Swaps in a minibinder against an Escherichia coli Ig-like domain-containing protein

The target was an Ig-like domain-containing protein from Escherichia coli: DVTFIADVSTAQIASLEVTQDNAVADGSTANTLQVKVTDANGNALAGQTVSVLADNGATVAPTVTTGPDGTVELSVTSQTAGVSAVTASINNSSQSQNVTFIADVRT

The starting minibinder was: SEYQKLFIRLMVRNYKKNGDAKKFREYAKGFLENFEKNNGKGKAFRKLVKAFIKIAKKAGLPKKLIDFIRSFL

Predicted starting complex, target first:
């Protein structure tokens, strides 16, 4: 019985992709991204906690945990129009992507 | 490592721009606890916390936030 076990000590951010962009900066409508975590050999890693940060006034959960396929969705909201960089980090690995929030021009 | 210090600098930069101590504490806690979960609470963890303190002090963050970070030692 031989099972290859993913090496969580080498967990890295394999990808950070924007899945929804151009949300209104109303503090409620979300832009979304997908994070994928793999070990050094490319095996997807479930249950991995990823540290997350957004700039330019945007809000994102401080940590998220990968699901069975090694991925997890980030939901980002903001009341500040403009570009916010979203950074995901685990161990000695990180990636950043920009999302755009559109000014809420309704009065 | 270089990426860990980068993440710390981004947390500090966000605080300096928005002044939101609650958000800073939430992100700092998450970052340090994530490292602890993956690597334990040994020498590397203590080194990371000390580096965080040094960066935050250099940036002029309030003593209350420095003490929060230090509480993880």
């Amino acid at each position: 019985d031989v099972t290859f076990i993913a090496d969580v000590s080498t967990a890295q951010i394999a990808s950070l992709e924007v899945t929804q962009d151009n949300a209104v900066a109303d503090g409620s409508t979300a832009n979304t991204l997908q994070v994928k975590v793999t070990d050094a050999n490319g095996n997807a890693l479930a249950g991995q906690t990823v540290s997350v940060l957004a700039d330019n006034g945007a809000t994102v959960a401080p940590t998220v945990t990968t699901g069975p396929d090694g991925t997890v969705e980030l939901s980002v909201t903001s009341q500040t129009a403009g570009v916010s960089a979203v950074t995901a980090s685990i161990n000695n690995s990180s990636q950043s992507q920009n999302v755009t929030f559109i000014a809420d021009v309704r009065t | 490592s270089e990426y860990q210090k980068l993440f710390i600098r981004l947390m500090v930069r966000n605080y300096k721009k928005n002044g939101d101590a609650k958000k800073f504490r939430e992100y700092a806690k998450g970052f340090l606890e994530n490292f602890e979960k993956n690597n334990g609470k040994g020498k590397a963890f203590r080194k990371l916390v000390k580096a965080f303190i040094k960066i935050a002090k250099k940036a002029g963050l309030p003593k209350k936030l420095i003490d929060f970070i230090r509480s993880f030692l």

All structures and effects described here came from computational prediction, and none was measured.

The first mutant swapped binder Tyr3 to Val in helix 1, and predicted affinity rose. The tyrosine had rested against target Asn92, whereas the valine also lay along Ser93 and Ser94. A compact, branched side chain probably fitted more closely where this target loop runs into a strand. Val3 entered the baseline, the best design so far.

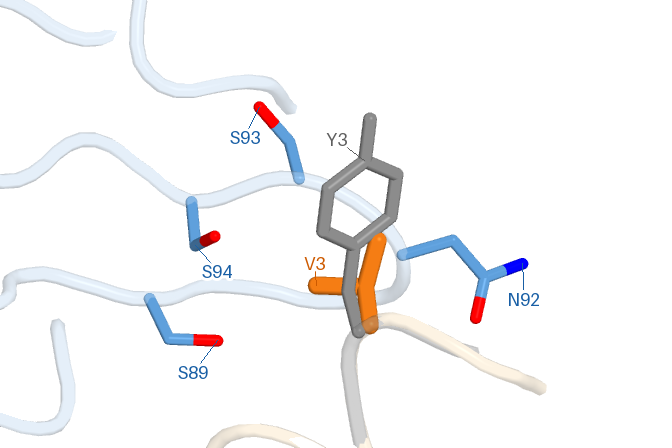
Binder Tyr3 to Val, with the old side chain in gray, the new one in orange, and target Ser89, Asn92, Ser93 and Ser94 in blue. Only one of the repeated predictions is pictured each time, with dashes for its possible hydrogen bonds; the text goes by what most predictions agree on, which may be fewer bonds.

Asn39 to His, in binder helix 2, was predicted to be beneficial and was carried forward. The asparagine had only grazed target Asn91, but the histidine hydrogen-bonded to it and leaned on Val8, suggesting that the ring offered both a polar partner and a packing surface. Elsewhere, binder Lys23 gained a hydrogen bond to the backbone of target Ala58, and binder Tyr27 left target Val60 to bond with the backbone of Ala54.

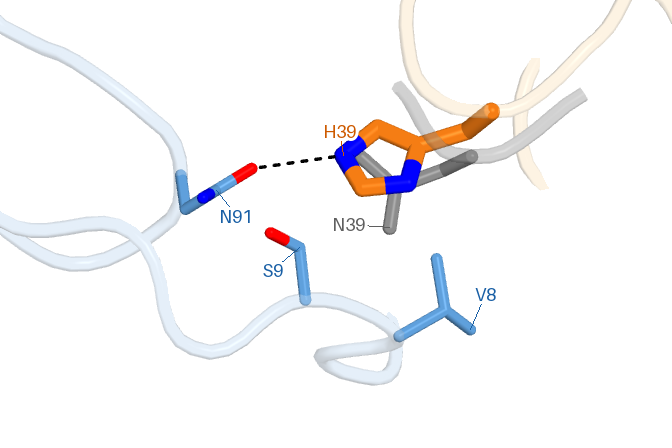
Binder Asn39 to His, beside target Val8, Ser9 and Asn91.

Lys58 to Asn, in binder helix 3, was predicted to be neutral, so the baseline stood. Neither side chain made lasting contact with the target, and the positive charge appeared dispensable.

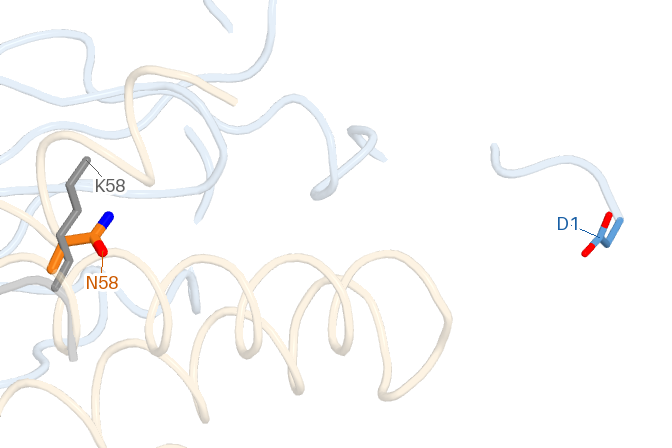
Binder Lys58 to Asn, with target Asp1.

The next mutant paired Lys23 to Gln with Asn38 to Lys in binder helix 2. It was predicted to be tolerated, without a gain, and was not kept. Lys23 had hydrogen-bonded to target Thr59 and the backbone of Gly57 and Ala58, while glutamine merely brushed Ala58. The new Lys38 replaced faint contacts with a hydrogen bond to target Gln48 and packing against Ile90. Gain and loss may have cancelled, although neither swap was tested alone.

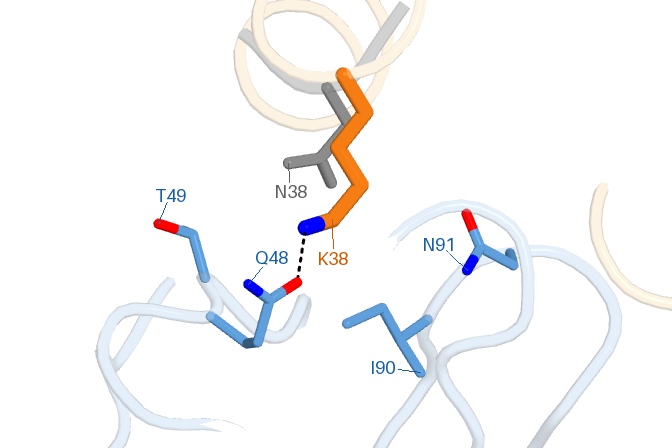
Binder Asn38 to Lys, near target Gln48, Thr49, Ile90 and Asn91.

Leu48 to Tyr, in binder helix 3, underperformed in silico and was dropped. Neither residue steadily touched the target, so direct contacts did not explain the loss. The hydrogen bond from binder Tyr27 moved from target Ala54 back to Val60, hinting that the bulky ring altered how the helices sat.

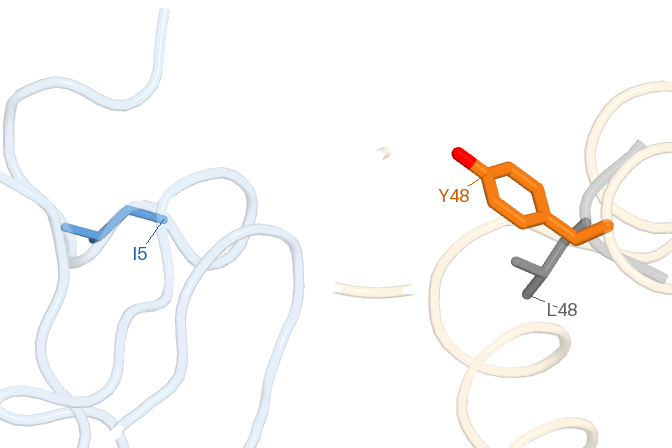
Binder Leu48 to Tyr, with target Ile5.

Phe7 to Ser in binder helix 1, together with His39 to Met, was predicted to be severely damaging. The mutant could not be placed reliably on the target and was discarded. In the baseline, Phe7 covered a strand surface formed by target Ser51, Val52, Leu53, Thr87 and Ser89. A small, polar serine would leave much of this bare, and methionine would be unlikely to replace the histidine's hydrogen bond, so either swap could have contributed.

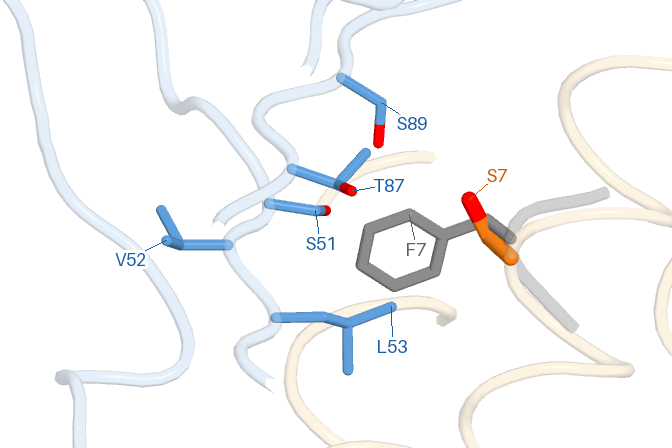
Binder Phe7 to Ser, with target Ser51, Val52, Leu53, Thr87 and Ser89.

With binder Phe7 to Leu alone, predicted affinity fell sharply. Of the target patch beneath the ring, leucine reached only Leu53, and nearby binder Leu10 lost its contact with target Thr87. Hydrophobicity was apparently not enough, and the broad, flat ring seemed necessary to span the strands. Phe7 stayed.

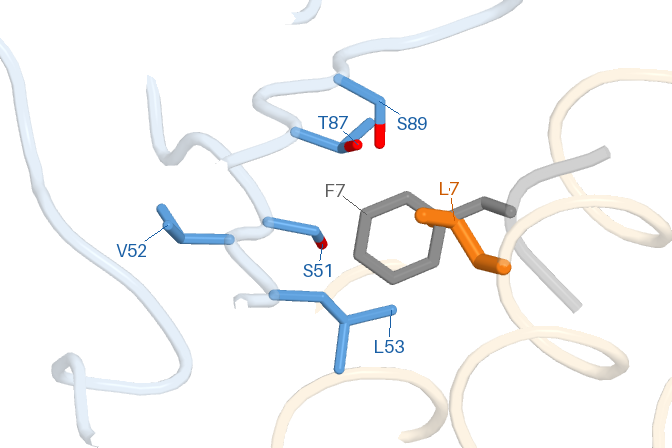
Binder Phe7 to Leu, facing target Ser51, Val52, Leu53, Thr87 and Ser89.

Another mutant combined Gln4 to Ile and Met11 to Ile in binder helix 1 with Phe31 to Asn and Asn34 to Lys in helix 2. It was predicted to diminish binding greatly, gave no trustworthy complex and was set aside. Asn34 had hydrogen-bonded to target Ser51 and the Thr49 backbone, Met11 had lain against target Leu53, and Gln4 and Phe31 had made only glancing contacts. Lysine may have fitted poorly, or losing Phe31 may have loosened the binder's fold, but the causes could not be separated.

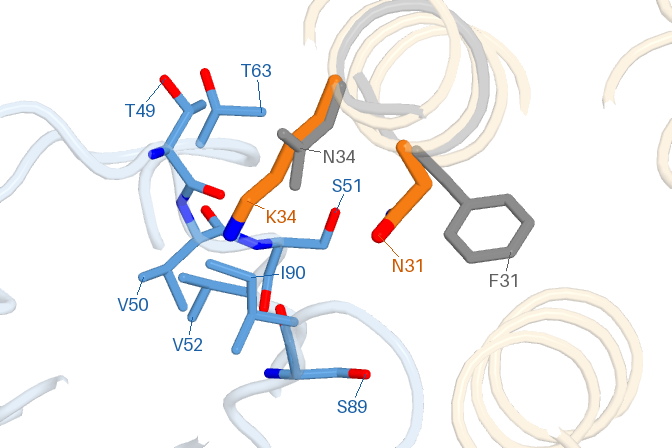
Binder Asn34 to Lys and Phe31 to Asn, laid onto the earlier design's pose near target Thr49, Ser51, Thr63 and Ser89.

Binder Asn34 to Gln was predicted to be neutral and was not adopted. The longer amide kept the packing against target Thr49 and the hydrogen bond to Ser51, while its backbone partner changed from Thr49 to Ser89. This looked like an even trade.

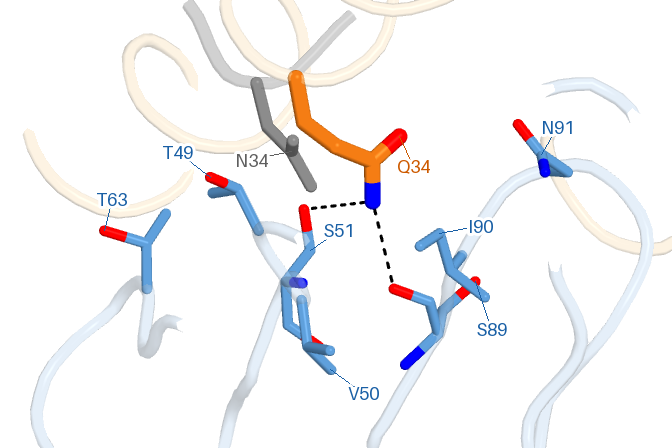
Binder Asn34 to Gln, among target Thr49, Ser51, Thr63 and Ser89.

Predicted affinity fell when binder Phe7 to Val was combined with Asn34 to Gly, and the baseline was retained. Valine only skimmed target Leu53 and Ser89, and glycine gave up the asparagine's hydrogen bonds. Binder Asn38 picked up a bond to the target Thr49 backbone, evidently without making up the difference. The result fitted a need for the ring at position 7, though glycine could also have weakened helix 2.

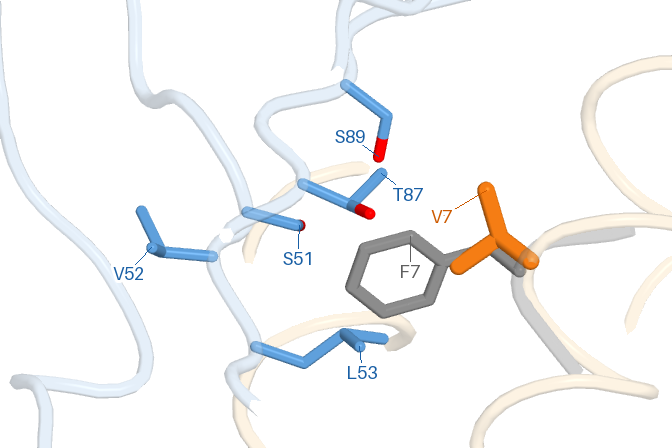
Binder Phe7 to Val, opposite target Ser51, Val52, Leu53, Thr87 and Ser89.

Binder Leu48 to Met left predicted affinity essentially unchanged, so leucine remained. Neither residue held a contact with the target. A flexible aliphatic chain was presumably easier to accommodate in helix 3 than tyrosine had been.

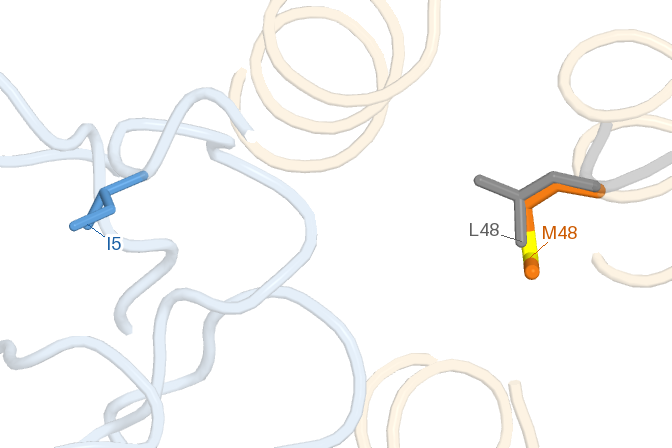
Binder Leu48 to Met, with target Ile5.

Met11 to Ile in binder helix 1, paired with Glu26 to Ala in helix 2, was predicted to boost binding, and both swaps joined the baseline. The contacts gave no clear reason: position 11 still lay on target Leu53, position 26 still just brushed target Pro62, and binder Asn14 stopped packing against target Asp55. A more rigid side chain at 11 or a neutral, helix-favoring one at 26 might have helped. Ile11 had also been in an earlier mutant that fared badly, which now pointed toward the other swaps made there.

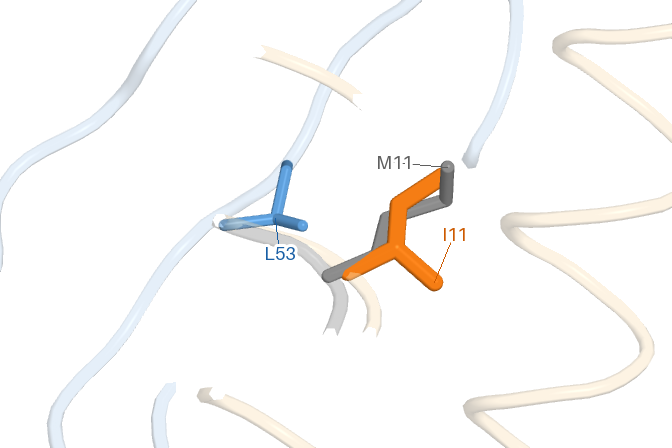
Binder Met11 to Ile, against target Leu53.

A mutant carrying Lys5 to Arg in binder helix 1, plus Lys37 to Thr, Asn38 to Asp and His39 to Gln in helix 2, was predicted to be deleterious and was not kept. The hydrogen bonds from Lys37 to target Thr49 and from His39 to target Asn91 both disappeared. Asp38 scarcely reached Asn91, and position 5 stayed out of contact. Losing the polar attachments at this end of helix 2 was a plausible cause.

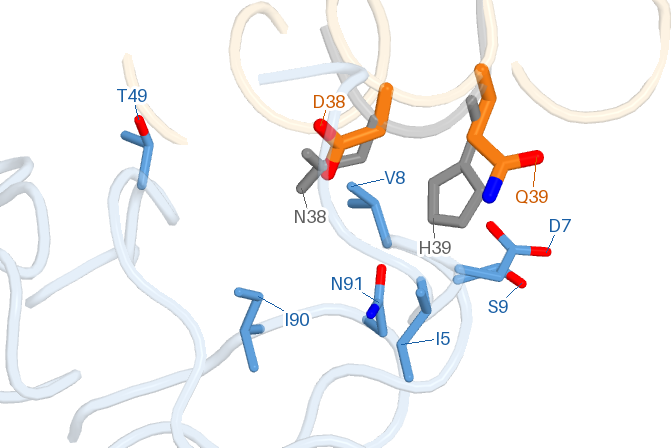
Binder His39 to Gln and Asn38 to Asp, near target Val8, Thr49, Ile90 and Asn91.

The binder reversions Val3 to Tyr, Ala26 to Glu and His39 to Asn came with Gly30 to Ala in helix 2. This mutant underperformed badly in silico, leaving the baseline in place. Tyr3 touched the same target residues as valine, and position 26 remained marginal, but Asn39 lost the hydrogen bond to target Asn91. Ala30 pressed against target Pro62, while binder Lys23, Tyr27 and Asn34 lost bonds to the target backbone. The added methyl may have nudged helix 2 out of position, though its effect was confounded with the reversions.

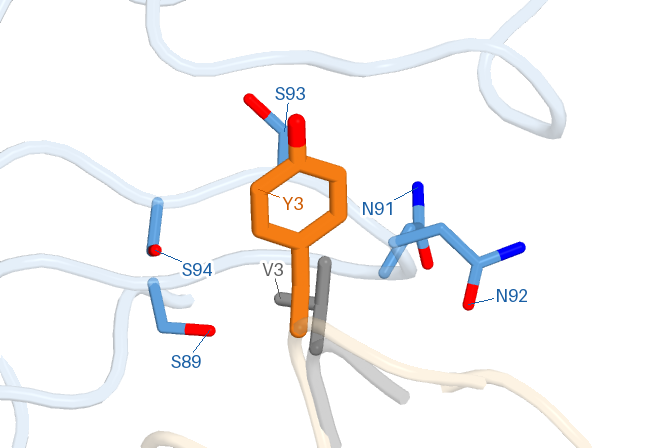
Binder Val3 to Tyr, beside target Asn91, Asn92, Ser93 and Ser94.

Lys41 to Ser, in a binder loop, was predicted to be neutral, and the baseline did not change. Neither residue engaged the target, so there was probably little at stake.

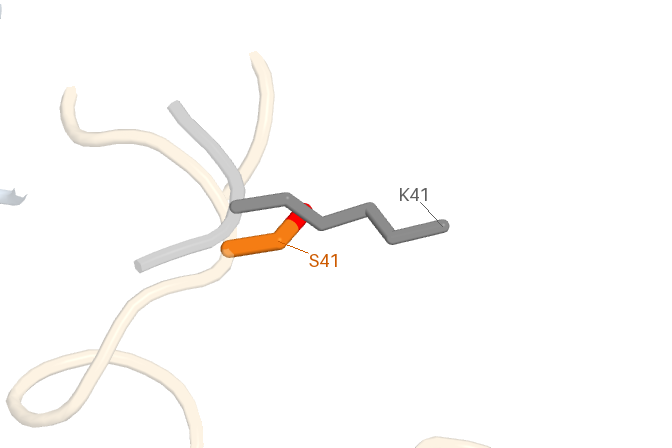
Binder Lys41 to Ser, with no target residue close enough to be drawn.

Asn34 to Val and Lys37 to Leu in binder helix 2 were then combined with Lys41 to Ser in the loop and Leu48 to Ile in helix 3. The set was predicted to be advantageous and became the baseline. Val34 exchanged the asparagine's hydrogen bonds for packing against both Thr49 and Thr63 of the target, and binder Gln4 settled against target Asn91. Leu37 gave up the lysine's bond to Thr49, while Ser41 and Ile48 made no steady contact. Threonine methyl groups can suit a small hydrophobic partner, which also costs less to desolvate than an amide. That made Val34 an attractive explanation, but only the neutral Ser41 swap had been tested alone.

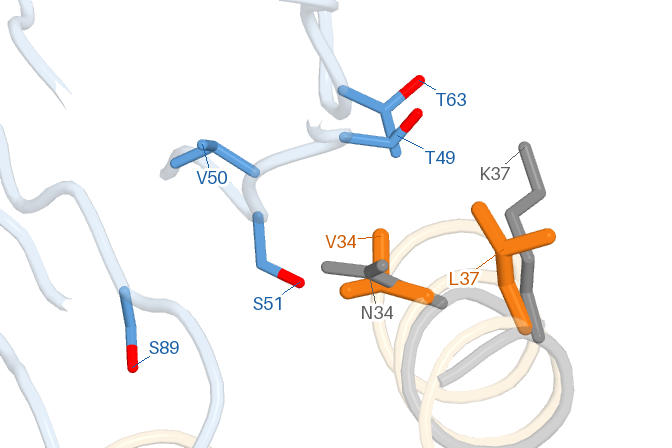
Binder Asn34 to Val and Lys37 to Leu, near target Thr49, Ser51 and Thr63.

With Lys50 to Arg in binder helix 3, predicted affinity held level, and the swap was not taken up. It conserved the charge at a position that had no persistent contact with the target.

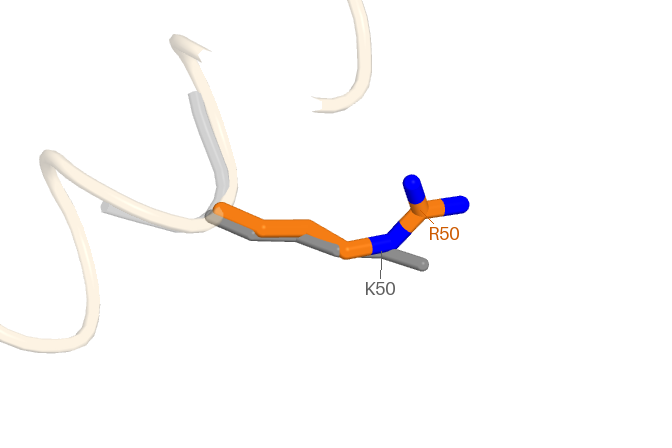
Binder Lys50 to Arg, with no target residue near enough to show.

The best design carried Tyr3 to Val, Met11 to Ile, Glu26 to Ala, Asn34 to Val, Lys37 to Leu, Asn39 to His, Lys41 to Ser and Leu48 to Ile. It far outperformed the starting design in silico, and its interface was modelled with confidence.

Its sequence was: SEVQKLFIRLIVRNYKKNGDAKKFRAYAKGFLEVFELNHGSGKAFRKIVKAFIKIAKKAGLPKKLIDFIRSFL

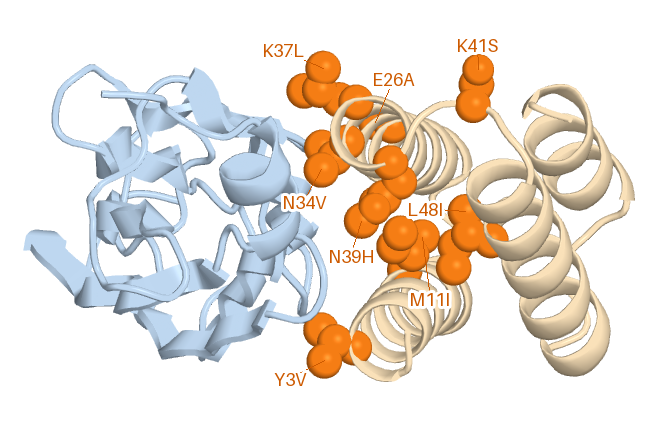
The whole final complex, with the target in pale blue, the binder in pale orange, and side chains that differ from the start as orange spheres.

The predictions favored a binder that laid helices 1 and 2 across the target's strands, with an aromatic ring at the center. Binder Phe7 covered target Ser51 through Leu53 along with Thr87 and Ser89, and binder Leu10, Ile11 and Tyr27 gathered around the same Leu53. Polar groups held the edges: binder Asn14 and Tyr27 bonded to the backbone of target Ala54, and binder Lys23 to the target loop from Gly57 to Thr59. Single swaps supported a compact valine at binder position 3, beside target Asn92 and Ser93, and a histidine at 39, reaching target Asn91. A small hydrophobic residue at 34, against target Thr49 and Thr63, was favored as part of a group, though amides also served there.

The predictions argued most clearly against shrinking binder Phe7, even to leucine, and also against tyrosine at 48. On the weaker evidence of combined swaps, they disfavored replacing His39, enlarging Gly30, making Phe31 polar, or placing lysine or glycine at 34. Swaps at binder positions 41, 50 and 58, away from the interface, made little predicted difference on their own.